Fitting a nanobody to a SPOR domain protein

A patch of leucines and aromatic rings bordered by charged residues poses a double problem for a binder. It has to cover the oily surface while leaving the polar groups with partners or access to water. Here the patch belongs to a SPOR domain-containing protein from a termite gut metagenome, and the binder is a nanobody. Nothing here has been tested at the bench: structures and outcomes alike are computed.

Target sequence: MLGTRHTGDEVKILKISGYRVQLYAGNNSREAHNYVTTLASKVKELFPDTEVYTFFTPPRWICQAGDFSTIEEAEAMLHQLKSFLLLKDMFIVKEQINVRL

Starting nanobody: QVQLVESGGGLVQTGDSLRLSCAASGRISSDYPMGWFRQAPGKERELVAAISYDGSSIYYADFAKGRFTISRDNAKNMLYLRMSSLKPEDTAVYYCAAVSLTIDDGGLELDIYWGQGTQVTVSS

Computed backbone of the complex, before any changes:
């Protein structure tokens, strides 16, 4: 029988294919970087259970919300964001998402 | 420059109805989308219902559909949430929010205004 080591209370993240809501895609500028940072902070204030990601995919600064395993969940988040007229160009994208175990 | 004050919370029994009110002051009127959020003990704040600035578009969370009604009276600067068929799971602090989103050529502005919250407790 192999001995089993437990690292109890450790948070585990699984990366799988899923969906996110893309909130903003700017250009390669300091202004666009500042905008995605500010946007991410405000969305987190409204939706604290939702992870918000900012990253650079040349030539754009990108802001995305959520880690959804189904399109229905992503559509629900999109509807919630649109209820506040947050941004007009939001849409669902396929991404590798983080699932907390 | 915007202040929101909730009222109407309290202790009620399962099956009861309750009406929450949110008085807005300052320069907010019919210009802002508004919503009700709630936060139960040990949980993060979650959206209950949202209403567009003119009342023409309304969102309800799944748990609220068929039981809760959001409305606004822009002449009085009031937002309401009528809650019926209340359950113990509805126990939470309820917050009013107004969201100002401005997108122009120079940038993105986002202001979020929160009320202080009103406690709703639903006993078995």
């Amino acid at each position: 029988m192999l001995g089993t080591r437990h690292t109890g209370d450790e948070v585990k993240i699984l990366k799988i294919s899923g969906y996110r809501v893309q909130l903003y895609a700017g250009n390669n500028s300091r202004e666009a970087h500042n905008y995605v940072t500010t946007l991410a902070s405000k969305v987190k204030e409204l939706f604290p259970d939702t992870e918000v990601y900012t990253f650079f995919t040349p030539p754009r600064w990108i802001c995305q919300a959520g880690d959804f395993s189904t399109i229905e969940e992503a559509e629900a988040m999109l509807h919630q964001l649109k209820s506040f007229l947050l941004l007009k160009d939001m849409f669902i994208v396929k991404e590798q998402i983080n699932v907390r175990l | 420059q915007v202040q929101l004050v909730e009222s109407g919370g309290g202790l009620v029994q399962t099956g009861d109805s309750l009406r929450l009110s949110c008085a807005a002051s300052g320069r907010i009127s019919s210009d802002y989308p508004m919503g009700w959020f709630r936060q139960a003990p040990g949980k993060e704040r979650e959206l209950v219902a949202a209403i567009s600035y003119d009342g023409s578009s309304i969102y309800y969370a799944d748990f609220a559909k068929g039981r809760f009604t959001i409305s606004r009276d822009n002449a009085k600067n009031m937002l309401y949430l009528r809650m019926s068929s209340l359950k113990p799971e509805d126990t939470a602090v309820y917050y009013c929010a107004a969201v100002s989103l401005t997108i122009d050529d120079g940038g993105l502005e986002l202001d979020i205004y929160w009320g202080q919250g009103t406690q709703v407790t639903v006993s078995s």

Numbering runs sequentially along each chain, without an antibody scheme. In the starting model, nanobody framework residues F37, L47 and W114 cover a patch formed by target L46, F47 and F84. The binding loops CDR1 and CDR2 also meet F84, while CDR3 reaches target L39, K42, L85 and L86. This is the initial working design, and each trial is compared with the working design of the moment.

Trial 1 makes the substitution P33V in CDR1, and the calculation has no real preference. Valine rests against target F84 as proline does, and binder Y59 picks up a contact with target S83. One small nonpolar side chain seems to serve as well as the other, and proline stays.

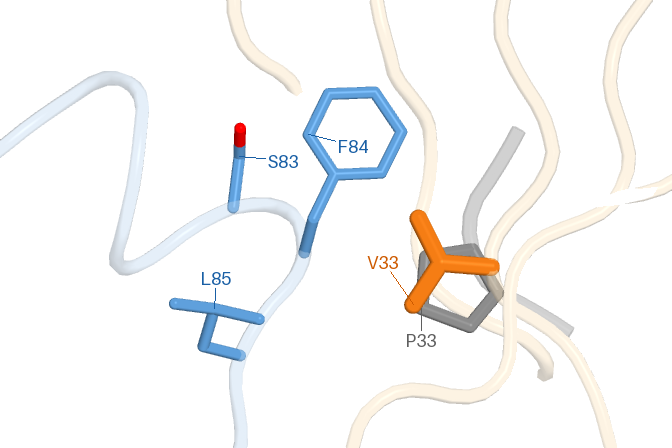
P33V near target S83, F84 and L85, with the old side chain in gray, the new one in orange and target residues in blue. Only one of the repeated predictions is pictured each time, with dashes for its possible hydrogen bonds; the discussion ignores those that don't recur across predictions.

Trial 2 pairs G35N in CDR1 with L110I in CDR3 and is strongly disfavored. Beforehand, binder G35 only grazes target F84, and L110 lies against target K42. The variant cannot be placed reliably on the target, so there are no new contacts to explain the result.

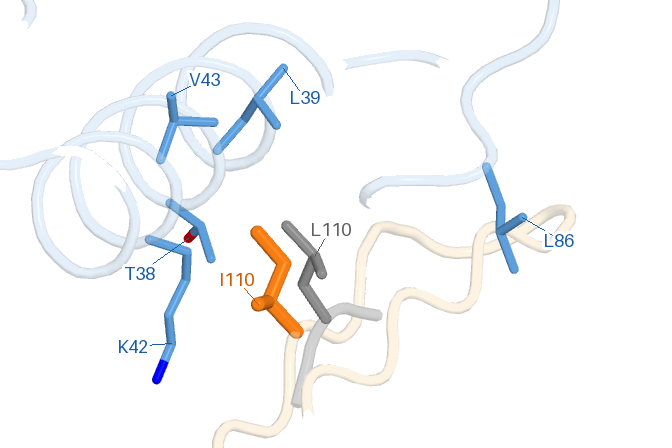
L110I with target T38, L39, K42, V43 and L86.

Trial 3 combines V99E and G107N in CDR3, which the calculation strongly disfavors. Binder V99 sits against target L46 and F84, while G107 just brushes target Y35. The variant has no dependable binding position. Burying a carboxylate among nonpolar groups is a plausible cost, though the pairing leaves the cause open.

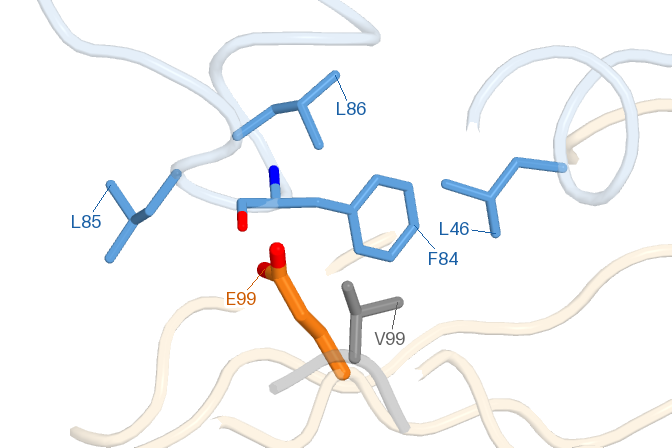
V99E, with the variant laid onto the earlier design's pose, beside target L46, F84, L85 and L86.

In trial 4, P33R is favored by the calculation. Arginine keeps proline's contact with target F84 and adds a hydrogen bond to the backbone of target S83. That residue lies near the end of a helix, where carbonyls often lack partners, so a long hydrogen bond donor probably supplies something proline and valine cannot. R33 joins the working design.

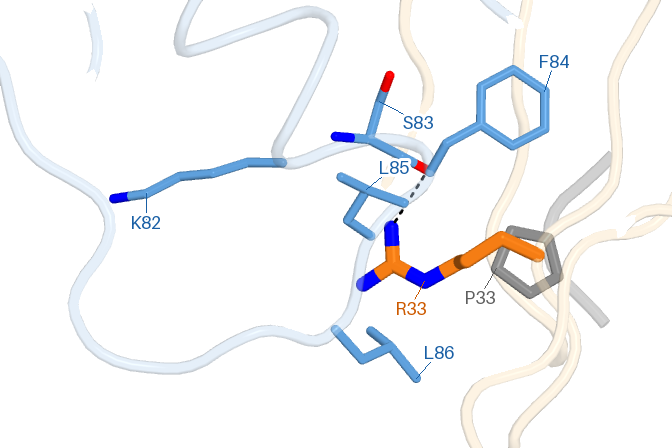
P33R beside the target stretch from K82 to L86.

Trial 5 brings G107L and L110F into CDR3, and the pair is favored. Leucine at 110 touches target K42 and L85, whereas phenylalanine spreads along a target helix over Y35, T38, L39 and K42. Binder L107 finds no lasting partner on the target. Nearby, binder L101 and T102 gain hydrogen bonds to the backbone of target L86. The broad ring is a tempting explanation, but leucine at 107 could also restrict the loop's shape, and this trial cannot divide the credit. Both are carried forward.

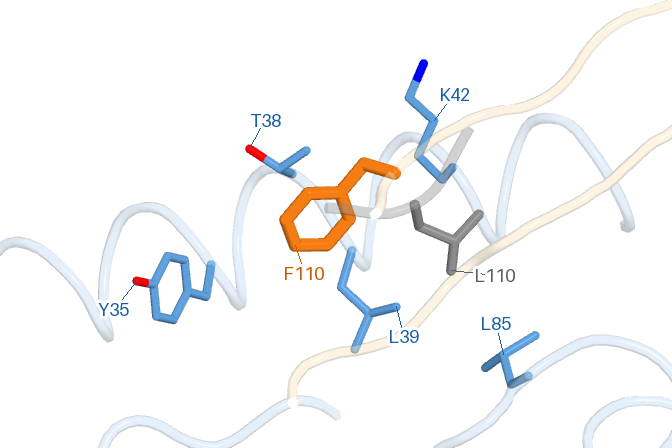
L110F with target Y35, T38, L39, K42 and L85.

Trial 6 introduces G35L and V99F. The calculation strongly disfavors them and finds no trustworthy arrangement of the complex. Both original residues face target F84, with V99 also touching target L46, so enlarging them together may overfill the space around that ring.

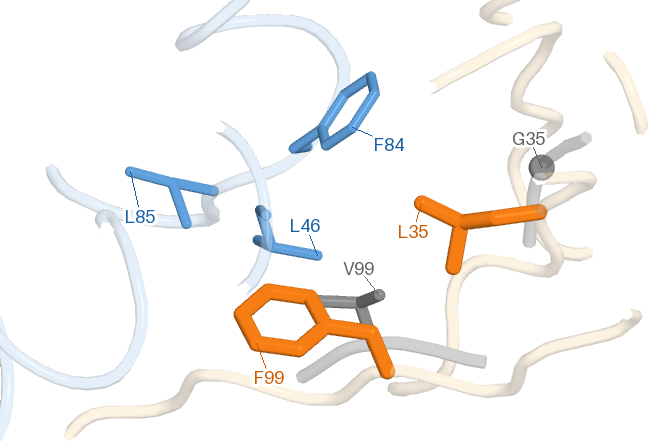
V99F and G35L with target L46, F84 and L85.

Trial 7, L101I in CDR3, comes out favored. Isoleucine gives up leucine's contact with target K42 but keeps the contact with L85 and the backbone-to-backbone hydrogen bond with L86. Binder D105 also gains a salt bridge to target K88. Side chains that branch close to the backbone suit extended conformations, so isoleucine may steady this stretch against the target loop. The working design takes on I101.

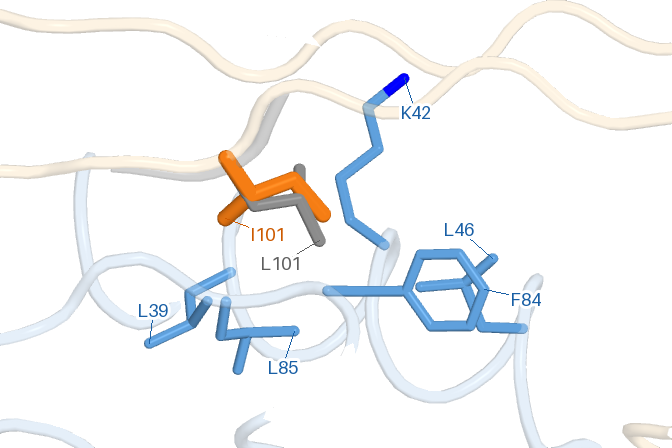
L101I among target L39, K42, L46, F84 and L85.

Trial 8 tries V99W alone, and it is strongly disfavored. Tryptophan still touches target L46 and F84 and even adds a hydrogen bond to the F84 backbone. However, binder F37 loses target F84, and binder L47 loses target F47 and Q80. The large indole appears to wedge the framework away from its patch.

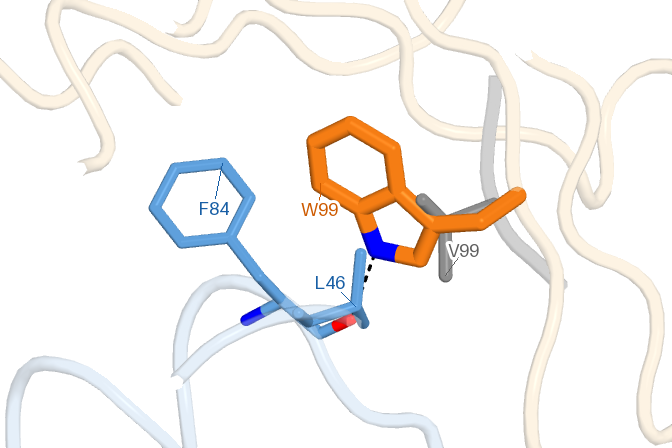
V99W with target L46 and F84.

With R33S, trial 9 is disfavored by the calculation. Serine still touches target F84 and bonds to its backbone, replacing arginine's bond to S83. Meanwhile, binder I101 and T102 lose their hydrogen bonds to target L86. A short donor apparently cannot stand in for arginine's reach, and R33 stays.

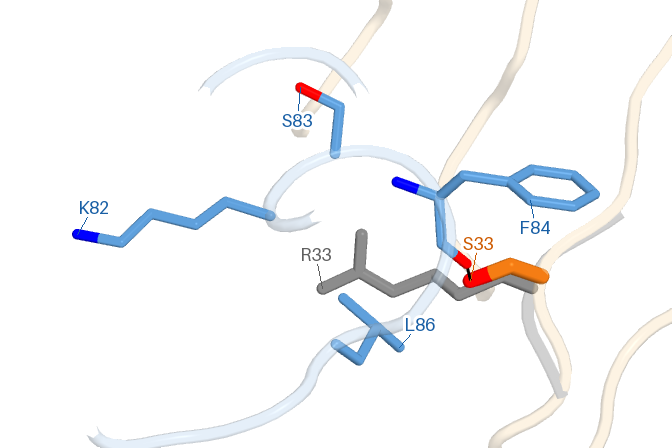
R33S with target K82, S83, F84 and L86.

Trial 10 makes R33L and V99L together, a strongly disfavored combination. Binder L33 touches target F84 but lacks the hydrogen bond to S83, and binder L99 keeps target L46 while losing F84. The whole nanobody shifts, and its F37 also leaves F84. Either the missing donor or the longer side chain at 99 could be responsible.

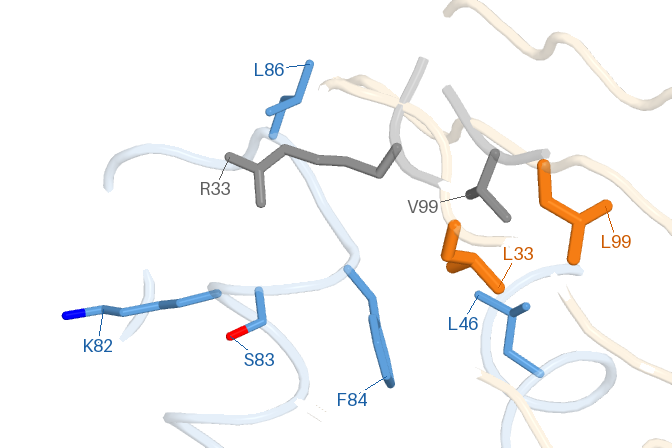
R33L and V99L with target L46, K82, S83, F84 and L86.

F110N, in trial 11, is strongly disfavored. Asparagine retains the contact with target K42, and the binder backbone still hydrogen bonds to that lysine, but the ring's contacts with target Y35, T38 and L39 vanish. The salt bridge to target K88 goes too. Because this substitution comes alone, it suggests that nonpolar coverage of the helix matters greatly at position 110.

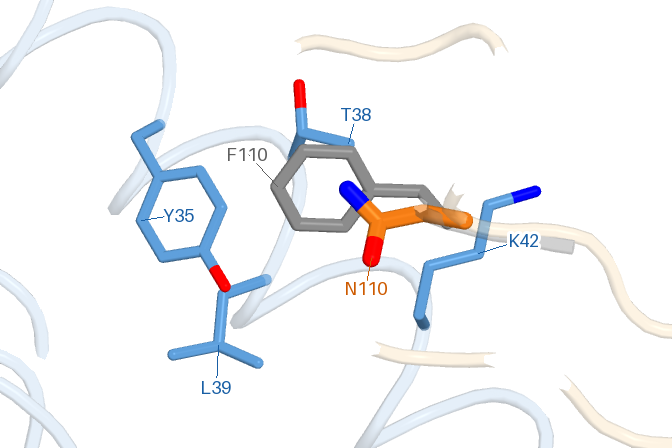
F110N with target Y35, T38, L39 and K42.

Trial 12 couples R33L with L108K in CDR3, and the calculation strongly disfavors the result. Position 33 loses its bond to target S83. Where L108 leans on target Y35, K108 bonds to Y35 through its backbone, touches target L86 and L87, and hydrogen bonds to the L86 backbone. Binder I101 and T102 lose their own bonds to L86, so the new contacts may come at the expense of a better arrangement.

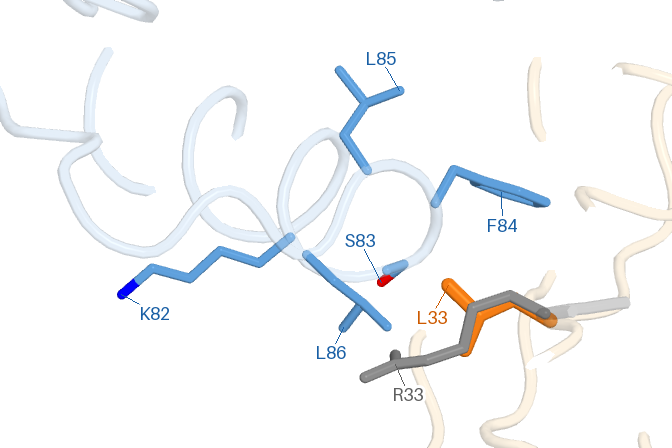
R33L beside target K82, S83, F84, L85 and L86.

Trial 13 sets the reversion I101L alongside L108M and is disfavored. Methionine keeps target Y35 and adds T38, but leucine at 101 moves from target L85 to L87 and loses the backbone pairing with L86. Binder T102 also lets go of L86. Leucine supports that pairing in trial 5, so the rearrangement cannot simply be blamed on the reversion.

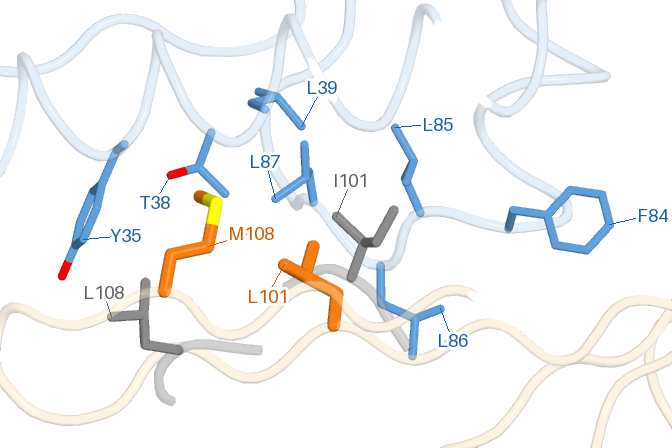
I101L and L108M with target Y35, T38, L39 and F84 through L87.

Trial 14 shortens a CDR3 side chain with I103V, which the calculation disfavors. Isoleucine spans target Y24, Y35 and L87, while valine reaches only Y24 and L87. Binder F110 also loses Y35. The missing carbon seems to help close a nonpolar cluster around that tyrosine.

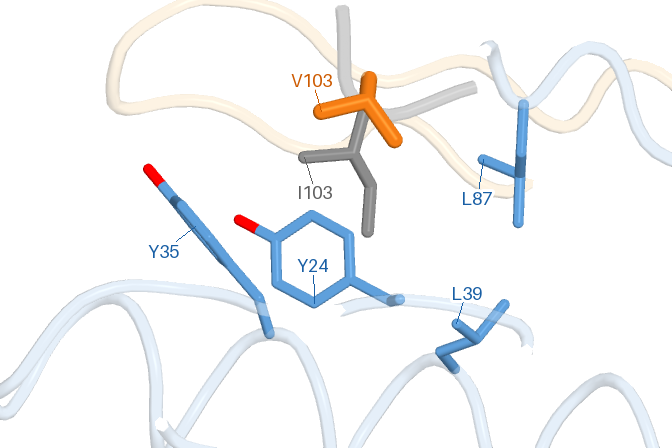
I103V with target Y24, Y35, L39 and L87.

In trial 15, G35I and F110I are together disfavored. Binder I35 makes fuller contact with target F84 than glycine does, but binder F37 and A50 lose that ring. I110 retains target T38 and K42 without reaching Y35 or L39. Crowding at one position and reduced coverage at the other could both contribute.

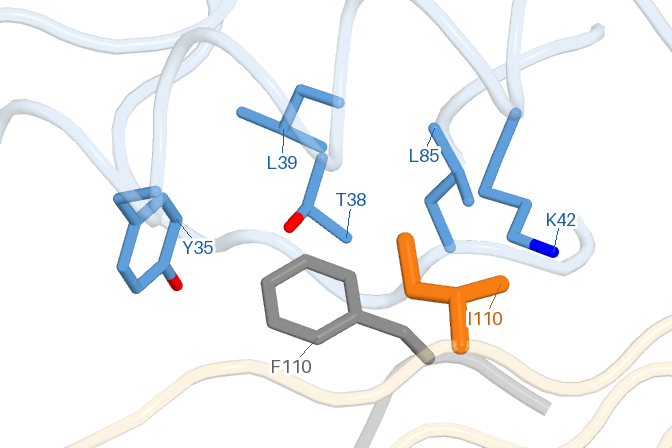
F110I with target Y35, T38, L39, K42 and L85.

Trial 16, D104L in CDR3, is neither favored nor disfavored. Leucine keeps aspartate's contact with target K88 and adds L86, while binder D105 loses its salt bridge and F110 loses target Y35. The gains and losses may offset each other, and the working design keeps D104.

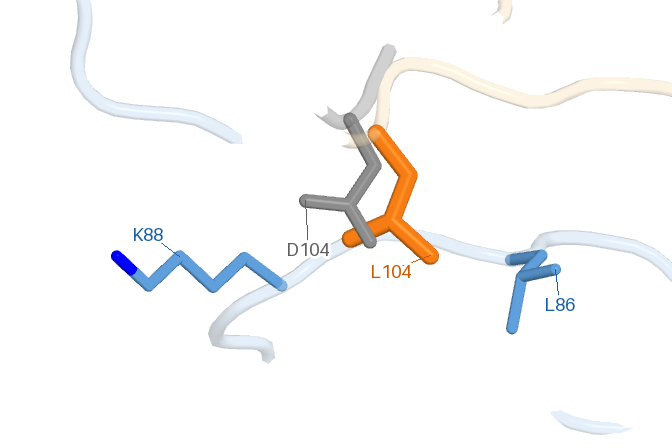
D104L with target L86 and K88.

Trial 17 places A50L in CDR2 and is strongly disfavored by the calculation. Alanine touches target F84, and leucine reaches target F47 as well. Yet the nanobody settles into a different position, separating binder F37 from target F84 and binder E44 from target P48. The original fit probably leaves too little room for leucine.

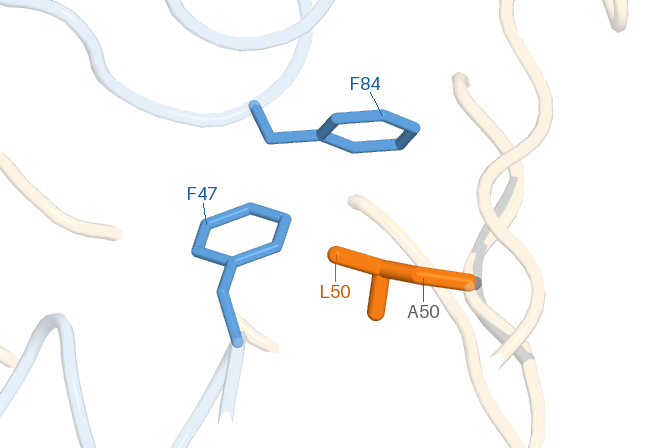
A50L, with the old binder laid onto the new pose, beside target F47 and F84.

Trial 18 swaps a hydroxyl for a methyl with T102V in CDR3, and the calculation is essentially indifferent. Valine stays against target L86 but loses threonine's hydrogen bond to its backbone. The bond from binder R45 to target E45 and the salt bridge to target K88 also disappear. The contacts do not explain why these losses cost so little. T102 stays.

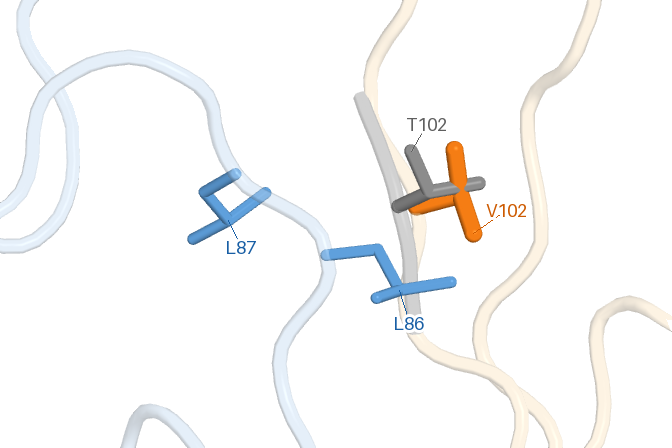
T102V with target L86 and L87.

The best design overall is the one from trial 7, carrying P33R, L101I, G107L and L110F. The calculation strongly favors it over the start, and its interface is predicted with confidence.

Final nanobody: QVQLVESGGGLVQTGDSLRLSCAASGRISSDYRMGWFRQAPGKERELVAAISYDGSSIYYADFAKGRFTISRDNAKNMLYLRMSSLKPEDTAVYYCAAVSITIDDGLLEFDIYWGQGTQVTVSS

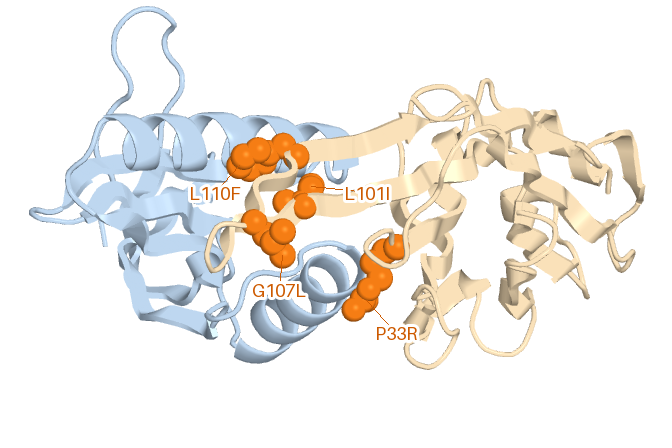
The final complex, with the target in pale blue, the binder in pale orange and side chains that differ from the start as orange spheres.

Against this target, the predictions favor a binder that covers target L46, F47 and F84 with framework F37, L47 and W114 while keeping its own G35, A50 and V99 small. Extra bulk at those small positions is best avoided. Every variant that enlarges one is disfavored, although only A50L and V99W are tested alone. At binder position 33, the preferred side chain is arginine, which can lie against target F84 and donate a hydrogen bond to the S83 backbone.

Along the target helix from Y35 to K42, the predictions favor generous nonpolar coverage, with phenylalanine at binder position 110 and isoleucine at 103. Shortening either is predicted to weaken binding. Isoleucine is also preferred at 101, where the binder backbone pairs with target L86, while the value of binder L107 is never isolated. Positions 102 and 104 each tolerate a nonpolar replacement, and the salt bridge to target K88 appears dispensable. New contacts that displace the framework or break the backbone pairing with L86 are, in these predictions, a poor trade.